Tuning an antibody Fv against a DUF1801 protein

The target, a DUF1801 domain-containing protein from an Actinomycetes bacterium: MTKAEVTAHLKKFDQPQRAALEEVRKTISAALPGCKEVIKYGIPTFMLNGEAVIGLDGFSKHNSVFPYSGSFNSRMKDELATYAKTKGSIHFDRDKPMPKGLLRKIVKERLRQMQEV

The starting design, an antibody Fv with VH and VL chains: VH: QVQLVQSGAEVKKPGASVKVSCKASGYVFTDYTIHWVRQAPGQGLEWMGTIKPDDGKTNYAQKFQGRVSMTRDTSTSTVYMELSSLRYEDTAVYYCARTDFLDIGDDDDDDRLALEYWGQGTLVTVSS VL: QSVLTQPASVSGSPGQSITISCTGTSSDVKYFDYVSWYQQHPGKAPKLMIYEASQRASGVSSRFSGSKSGNTASLTISGLQAEDEADYYCFSRANKYSWVFGGGTKLTVL

Predicted starting complex, target first:
Amino acid sequence: MTKAEVTAHLKKFDQPQRAALEEVRKTISAALPGCKEVIKYGIPTFMLNGEAVIGLDGFSKHNSVFPYSGSFNSRMKDELATYAKTKGSIHFDRDKPMPKGLLRKIVKERLRQMQEV
Amino acid sequence: QVQLVQSGAEVKKPGASVKVSCKASGYVFTDYTIHWVRQAPGQGLEWMGTIKPDDGKTNYAQKFQGRVSMTRDTSTSTVYMELSSLRYEDTAVYYCARTDFLDIGDDDDDDRLALEYWGQGTLVTVSS
Amino acid sequence: QSVLTQPASVSGSPGQSITISCTGTSSDVKYFDYVSWYQQHPGKAPKLMIYEASQRASGVSSRFSGSKSGNTASLTISGLQAEDEADYYCFSRANKYSWVFGGGTKLTVL
């Protein structure tokens, strides 16, 4: 499982969706120095110290960020208020990346959640 | 670092009950399903059941239905497995194991999950 | 309802490759996409090696690989080493409500 496998996975998406996903991937990677990128459950996933931190993937009508937690989204209720969500995912525009500032907050809060336990 | 720390070994007489604890740490307790698995001496692994710590819902292997009860205490991040009406063949090491987390909106998300972390095991000996 | 059948034992010499099979009796082929494999050394808890039939767990050597064809999943260990001597179990969903382990395979490294 390597960065090359994640790159190959994202190539299956057409533009502008692929560019949106790659921009989000770049922002998350920069916020997680020392992380490993793998494919986990068929999903591009950022691993740190053997633990899944954040996942990212594309779909036909949206993209998703996966915090790998069913309790994460409630920790950022106000910041995520305008985003469609499931218990374990945050949906964003298929063709437009999630804002960098929000992504950095998501990563930071996920790391905080993981450290609290 | 994820840890599952189980209670110590037990010696019980036939007909008694045993309650094994599994204390979780290093992760968000309510996000992950716990499986219980046992292994009789010299034998293979045997699945006993699951508990979802967020709502306490359980599924038990048919073999143990009516004799097993799995519970949890979210305030202490601990799951319990109680086996009643013990027999000599219930002598085994009992393990708790935690799944990974997946929610991508598919019906089979839970089906995909393997047992990523294991407790150290608890030996239960049933003897007269 | 599903039973997972594994050979009771397999053996190989250091440096060789071996394969352990896990065959289901159910026509529920979908659940075999989710087979996982566990290594167990004597006196130790099992360790996850492979999940979703072919994906290596974190920290598992690339010498371990998994595959699936129809009702049969396979664990292959290449470049066999002495520390690979252990018991190996497959595990999958048996039906909507239950899970099942294979009977286990003792690997001996000669």

Residues are numbered sequentially along each chain, so the numbers may differ from standard antibody schemes. Binder residues carry a VH or VL label. Every structure and outcome here is a computed prediction, with no experiment to confirm it.

The site is built largely from target loops and the strands beside them. On one side, target K40 and Y41 meet CDR-H3: VH D100 forms a salt bridge with the lysine and a hydrogen bond with the tyrosine, which also touches VH L102, R112 and L113 and VL Y51 and E52. On the other, the target loop from Y68 to S71 lies against VH F101 and VH D31. Around the edges, VH D54 pairs with target K87, VH Y117 hydrogen bonds to target E51, and VH V28 rests on target Q113 in a helix. Each variant is made from the working design, the best so far, and compared with it.

VH D106->E gives stronger predicted binding and becomes the working design. The substitution keeps the negative charge in CDR-H3 and lengthens the side chain by a methylene group. Neither the aspartate nor the glutamate holds a steady contact with the target at this stage, so the contacts do not explain the gain.

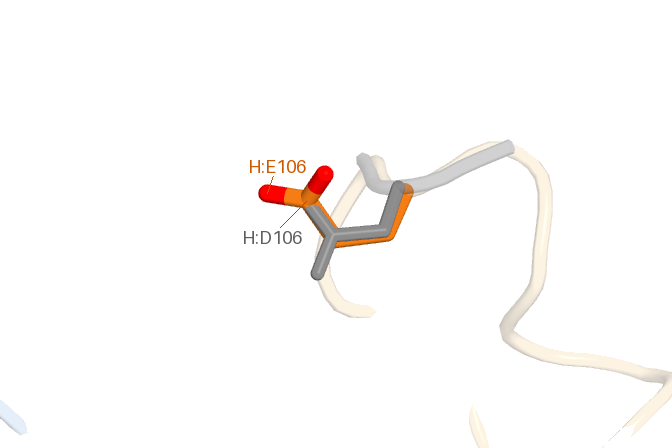
VH D106->E, with no target residue near enough to draw; close-ups show the old side chain in gray, the new one in orange and target residues in blue. Dashes in these pictures mark polar contacts in a single prediction; the text goes by what most predictions agree on, which may be fewer bonds.

VH D31->H + VH D54->E scores far below the working design and is dropped. The modelled complex becomes too uncertain to read contacts from. Beforehand, VH D31 in CDR-H1 hydrogen bonds to target S69 and to the backbone of G70 and S71, while VH D54 in CDR-H2 forms the salt bridge with target K87. A bulky histidine may fit that tight loop poorly, or a longer acid may misalign the charge pair, but the two effects cannot be separated.

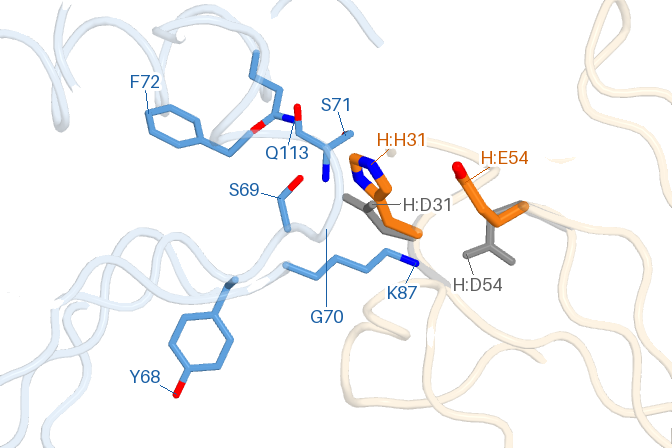
VH D31->H + VH D54->E laid onto the earlier design's pose, with target Y68 to F72, K87 and Q113.

With VH Y32->W, predicted binding is much weaker, and the Fv has no reliable placement on the target. The original tyrosine, in CDR-H1, only grazes target Y68. That light contact does little to account for the loss, though the larger indole ring could crowd the neighbouring binder loops. The tyrosine stays.

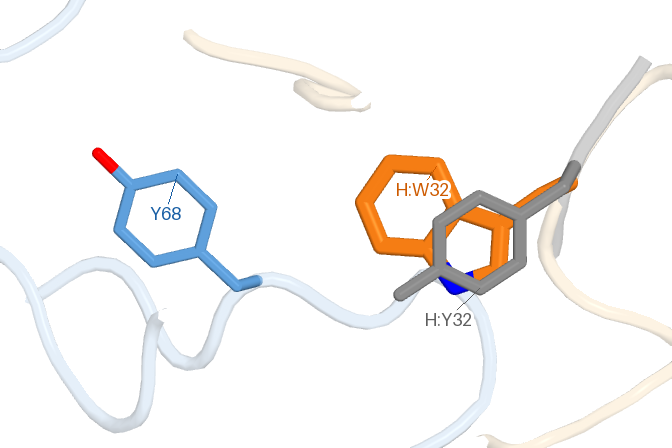
VH Y32->W beside target Y68.

VL Y51->P scores below the working design and is set aside. This framework tyrosine lies against target Y41, which proline hardly reaches. The Fv shifts and picks up some packing on target Y41, Y68 and K87, but VH V28 leaves target Q113 and VH D31 loses hydrogen bonds to target S69 and S71. Proline both removes an aromatic surface and constrains the backbone, and either could unsettle the fit.

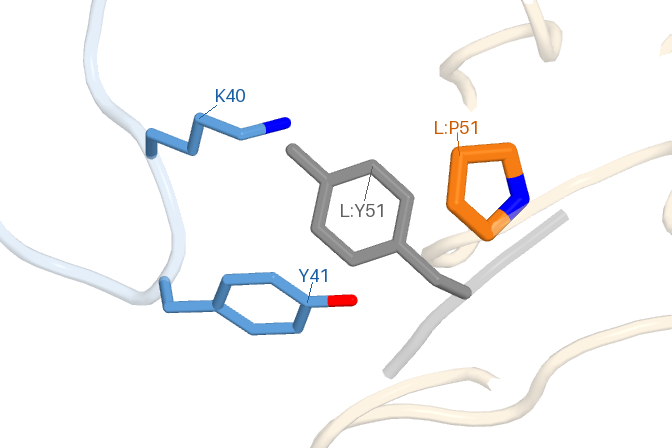
VL Y51->P with target K40 and Y41.

VH G26->L leaves predicted binding about level, so the glycine is retained. Both residues merely brush target V117 from the edge of CDR-H1, and elsewhere VH I104 loses its packing on target I43. The added hydrophobic bulk seems to find no surface to bury itself against.

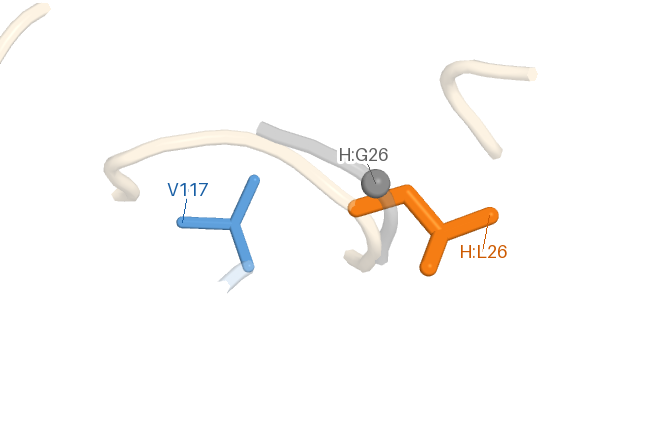
VH G26->L near target V117.

VH V28->T makes predicted binding far weaker and is discarded, with no dependable pose to inspect. The valine, in CDR-H1, packs against target Q113. Threonine has almost the same shape but trades a methyl for a hydroxyl, which suggests that this spot needs a nonpolar surface even though its partner is a glutamine.

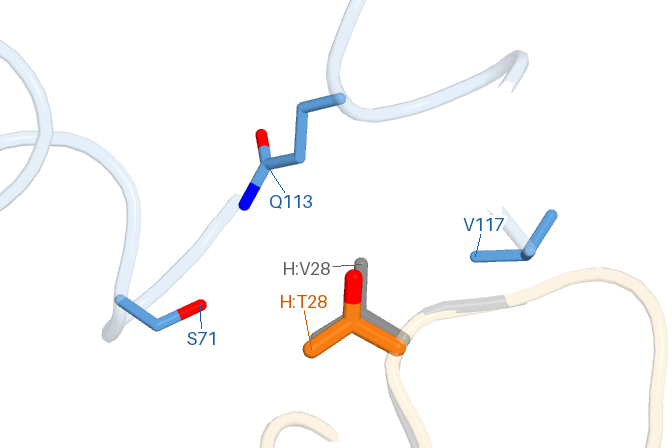
VH V28->T laid onto the earlier design's pose, with target S71, Q113 and V117.

VH L102->V scores above the working design and takes its place. The leucine leans on target Y41, whereas the shorter valine sits against target Y68, and the Fv settles into a different position. VH R98 gains a salt bridge with target E51. VH D100 exchanges its salt bridge with target K40 for a hydrogen bond from its own backbone, and VH F101 moves off target S69 and onto K40. VH D31 gives up its bond to the target S71 backbone. The compact, branched side chain probably lets CDR-H3 seat better between the target's tyrosines.

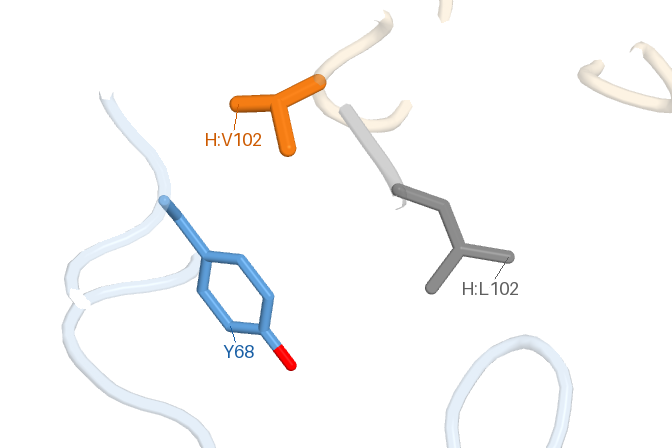
VH L102->V with target Y68, the old binder laid onto the new pose.

VL Y51->P, applied to this working design, gives much weaker predicted binding and is not kept. The tyrosine now covers target K40 as well as Y41, while proline manages only a glancing touch on Y41. VH R98 loses target E51, VH D100 loses its backbone bond to target K40, and VH V28 comes off target Q113. New contacts from VH I104 to target Y68 and from VL Q55 to the target I39 backbone do not compensate. The penalty is larger than before, plausibly because the tyrosine does more in this pose.

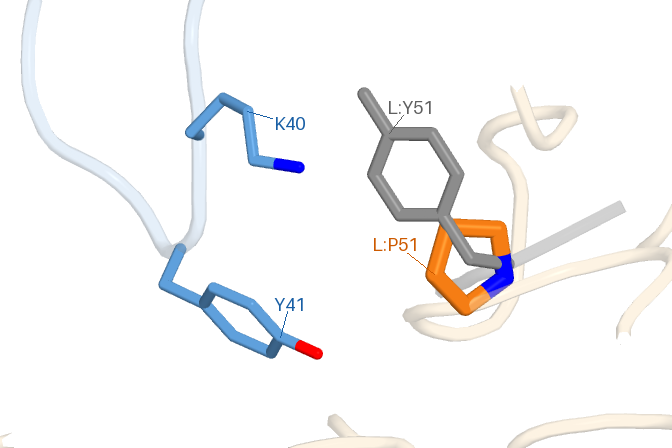
VL Y51->P in the valine-bearing design, with target K40 and Y41.

For VH G26->N + VH D100->K, predicted binding is far weaker and no trustworthy pose emerges, so neither substitution is carried forward. VH G26 has only a marginal contact with target V117, but VH D100 hydrogen bonds to both target K40 and Y41. Placing a positive charge beside the target's lysine is the likelier problem, although this pair does not isolate it.

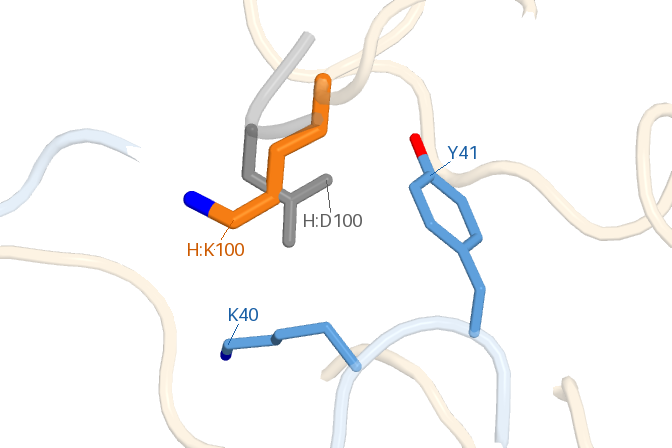
VH D100->K with target K40 and Y41.

VH F101->Y lands far below the working design, and the phenylalanine remains. Its ring, in CDR-H3, nestles among target K40, Y41, A52 and Y68. Tyrosine keeps only Y41 and Y68, and the losses spread: VH D100 drops its backbone bond to target K40, VH I104 leaves target G70, and VH L113 leaves target Y41. The pocket appears to have neither the room nor a suitable partner for the extra hydroxyl.

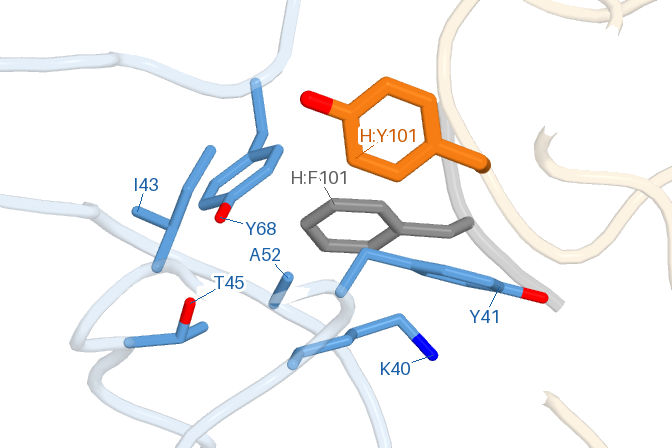
VH F101->Y among target K40, Y41, I43, T45, A52 and Y68.

VH Y27->T weakens predicted binding sharply and is left behind. Old and new residues alike scarcely touch target V117, yet the pose moves. VH D31 regains hydrogen bonds to target S71 and VH D100 regains its salt bridge with target K40, while the VH R98 salt bridge, the VH D100 backbone bond and the packing of VH F101 on target K40 disappear. This undoes much of the rearrangement that came with VH V102. The aromatic ring may support the shape of CDR-H1 and so influence the interface indirectly.

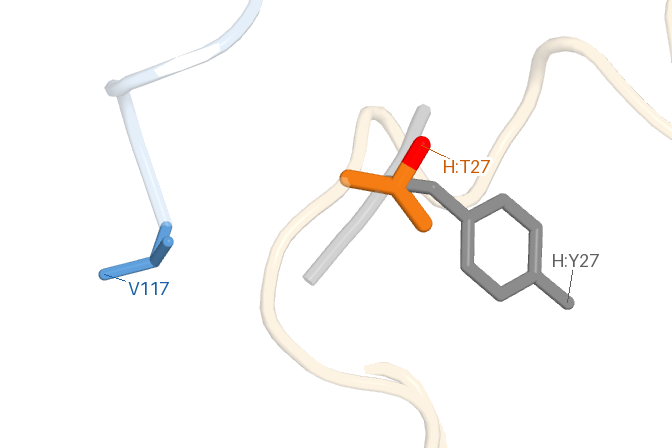
VH Y27->T near target V117.

VH E116->I + VL Y51->R scores far below the working design, leaves the docking uncertain and is not adopted. VH E116 in CDR-H3 sits close to target E51, so removing its negative charge could relieve a repulsion. However, VL Y51->R replaces the ring covering target K40 and Y41 with a positive charge near the lysine. That would fit the earlier losses at VL Y51, but neither substitution is tested alone.

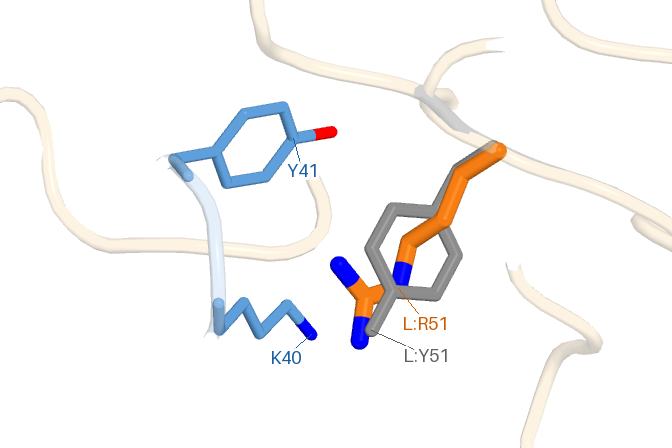
VL Y51->R laid onto the earlier design's pose, with target K40 and Y41.

With VH D100->Y, predicted binding is far weaker, and the complex has no well-defined arrangement. The aspartate, which stays, tucks against target Y41 and hydrogen bonds to it, while its backbone holds target K40. Tyrosine is uncharged and much larger. Together with the lysine-bearing variant, this points to a need for a small acidic residue here.

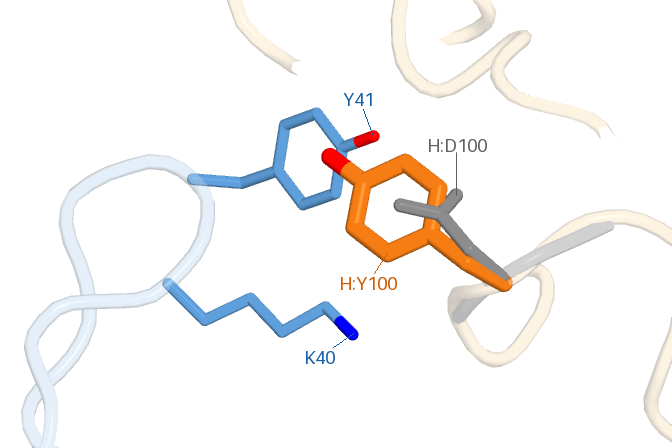
VH D100->Y laid onto the earlier design's pose, with target K40 and Y41.

VH L113->G strengthens predicted binding and becomes the working design. The leucine, in CDR-H3, presses on target Y41, and glycine all but gives up that contact. In exchange, VH D100 packs against target K40, and VH F101 and I104 reach the hydrophobic target I43, with VH F101 drawing away from target K40, A52 and Y68. Less bulk or a more flexible backbone may let the rest of the loop fit better, so an existing contact is not always worth preserving.

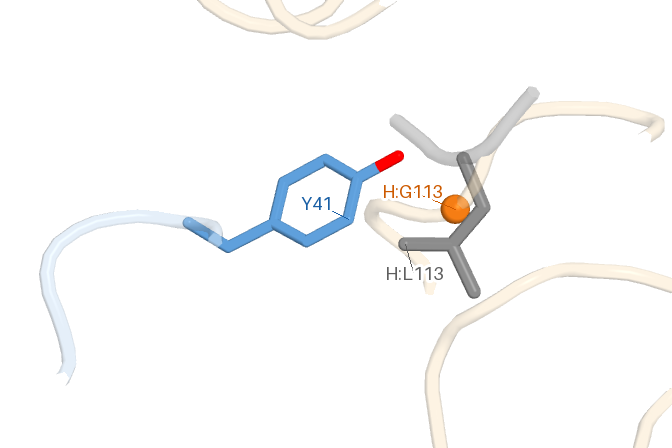
VH L113->G beside target Y41.

VH V28->I scores about even with the working design, and the valine is kept. Isoleucine rests on target Q113 just as valine does. VH R112 gains a hydrogen bond to the target Y41 backbone, while VH D100 loses its packing on target K40 and VH Y117 its bond to target E51. Set beside the threonine result, this suggests that nonpolar character matters more here than a small difference in size.

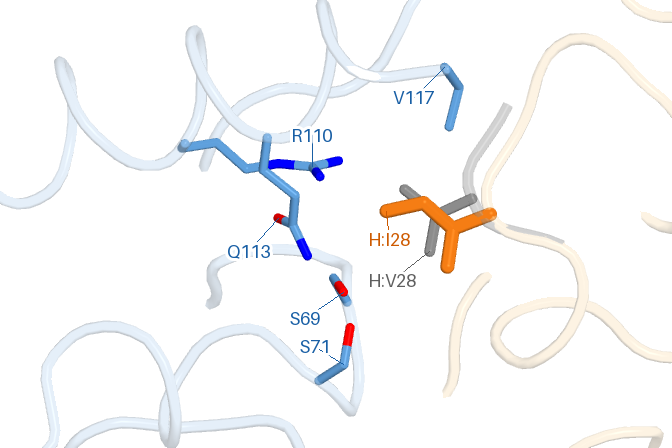
VH V28->I with target S69, S71, R110, Q113 and V117.

VH Y117->N + VL E52->D yields stronger predicted binding, and both substitutions are carried forward. At the end of CDR-H3, the asparagine abandons the tyrosine's hydrogen bond to target E51 and finds no lasting partner. In CDR-L2, the shorter acid still packs on target Y41 but no longer bonds to the backbone of Y41 and G42. Meanwhile VH D100 goes from packing on target K40 to a salt bridge with it, and VH V102 adds packing on target S69. Smaller side chains at the rim may let the centre settle, though neither can be credited individually.

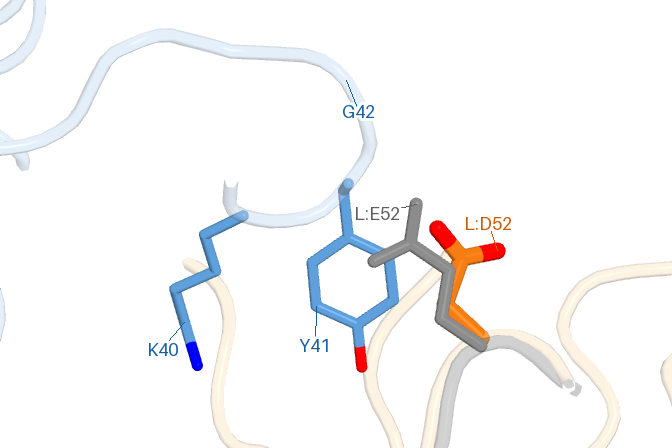
VL E52->D with target K40, Y41 and G42.

That variant is the best design overall. It carries VH L102->V + VH D106->E + VH L113->G + VH Y117->N + VL E52->D, and it scores far above the start, with a confidently predicted interface.

The final design: VH: QVQLVQSGAEVKKPGASVKVSCKASGYVFTDYTIHWVRQAPGQGLEWMGTIKPDDGKTNYAQKFQGRVSMTRDTSTSTVYMELSSLRYEDTAVYYCARTDFVDIGEDDDDDRGALENWGQGTLVTVSS VL: QSVLTQPASVSGSPGQSITISCTGTSSDVKYFDYVSWYQQHPGKAPKLMIYDASQRASGVSSRFSGSKSGNTASLTISGLQAEDEADYYCFSRANKYSWVFGGGTKLTVL

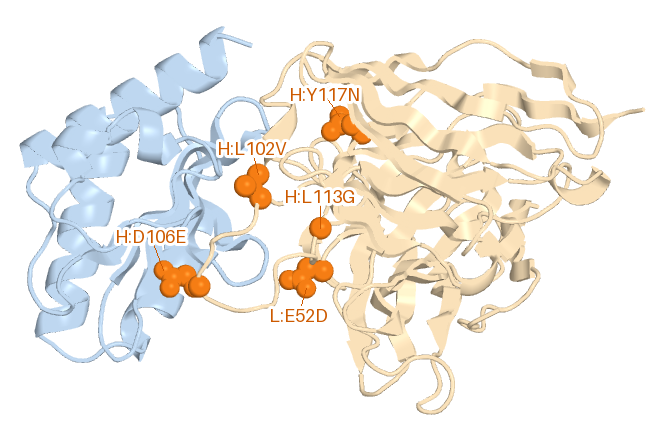
The whole final complex, with the target in pale blue, the binder in pale orange and the side chains that differ from the start as orange spheres.

In this complex VH E106, which had no steady contact when introduced, packs on target F59, F66 and S89 and hydrogen bonds to target H62, S64, S89 and H91. These contacts belong to the finished design and need not be the reason for its original gain.

The predictions favor a binder that surrounds target K40 and Y41 with a small acid at VH 100 and a tyrosine at VL 51, and that covers target I43, F66 and Y68 with nonpolar side chains: phenylalanine at VH 101, a compact valine at VH 102 and isoleucine at VH 104. They favor glutamate at VH 106, glycine at VH 113 and, as a pair, the shorter VH N117 and VL D52. Around this core, the best model keeps VH R98 on target E51, VH D54 on target K87 and VH D31 on the target S69 loop, with valine at VH 28, where isoleucine does about as well against target Q113. The predictions discourage added hydroxyls at VH 28 and 101, a large ring at VH 100, proline at VL 51 and probably positive charges near target K40. They also favor leaving VH Y27 and Y32 in place, however little those residues touch the target.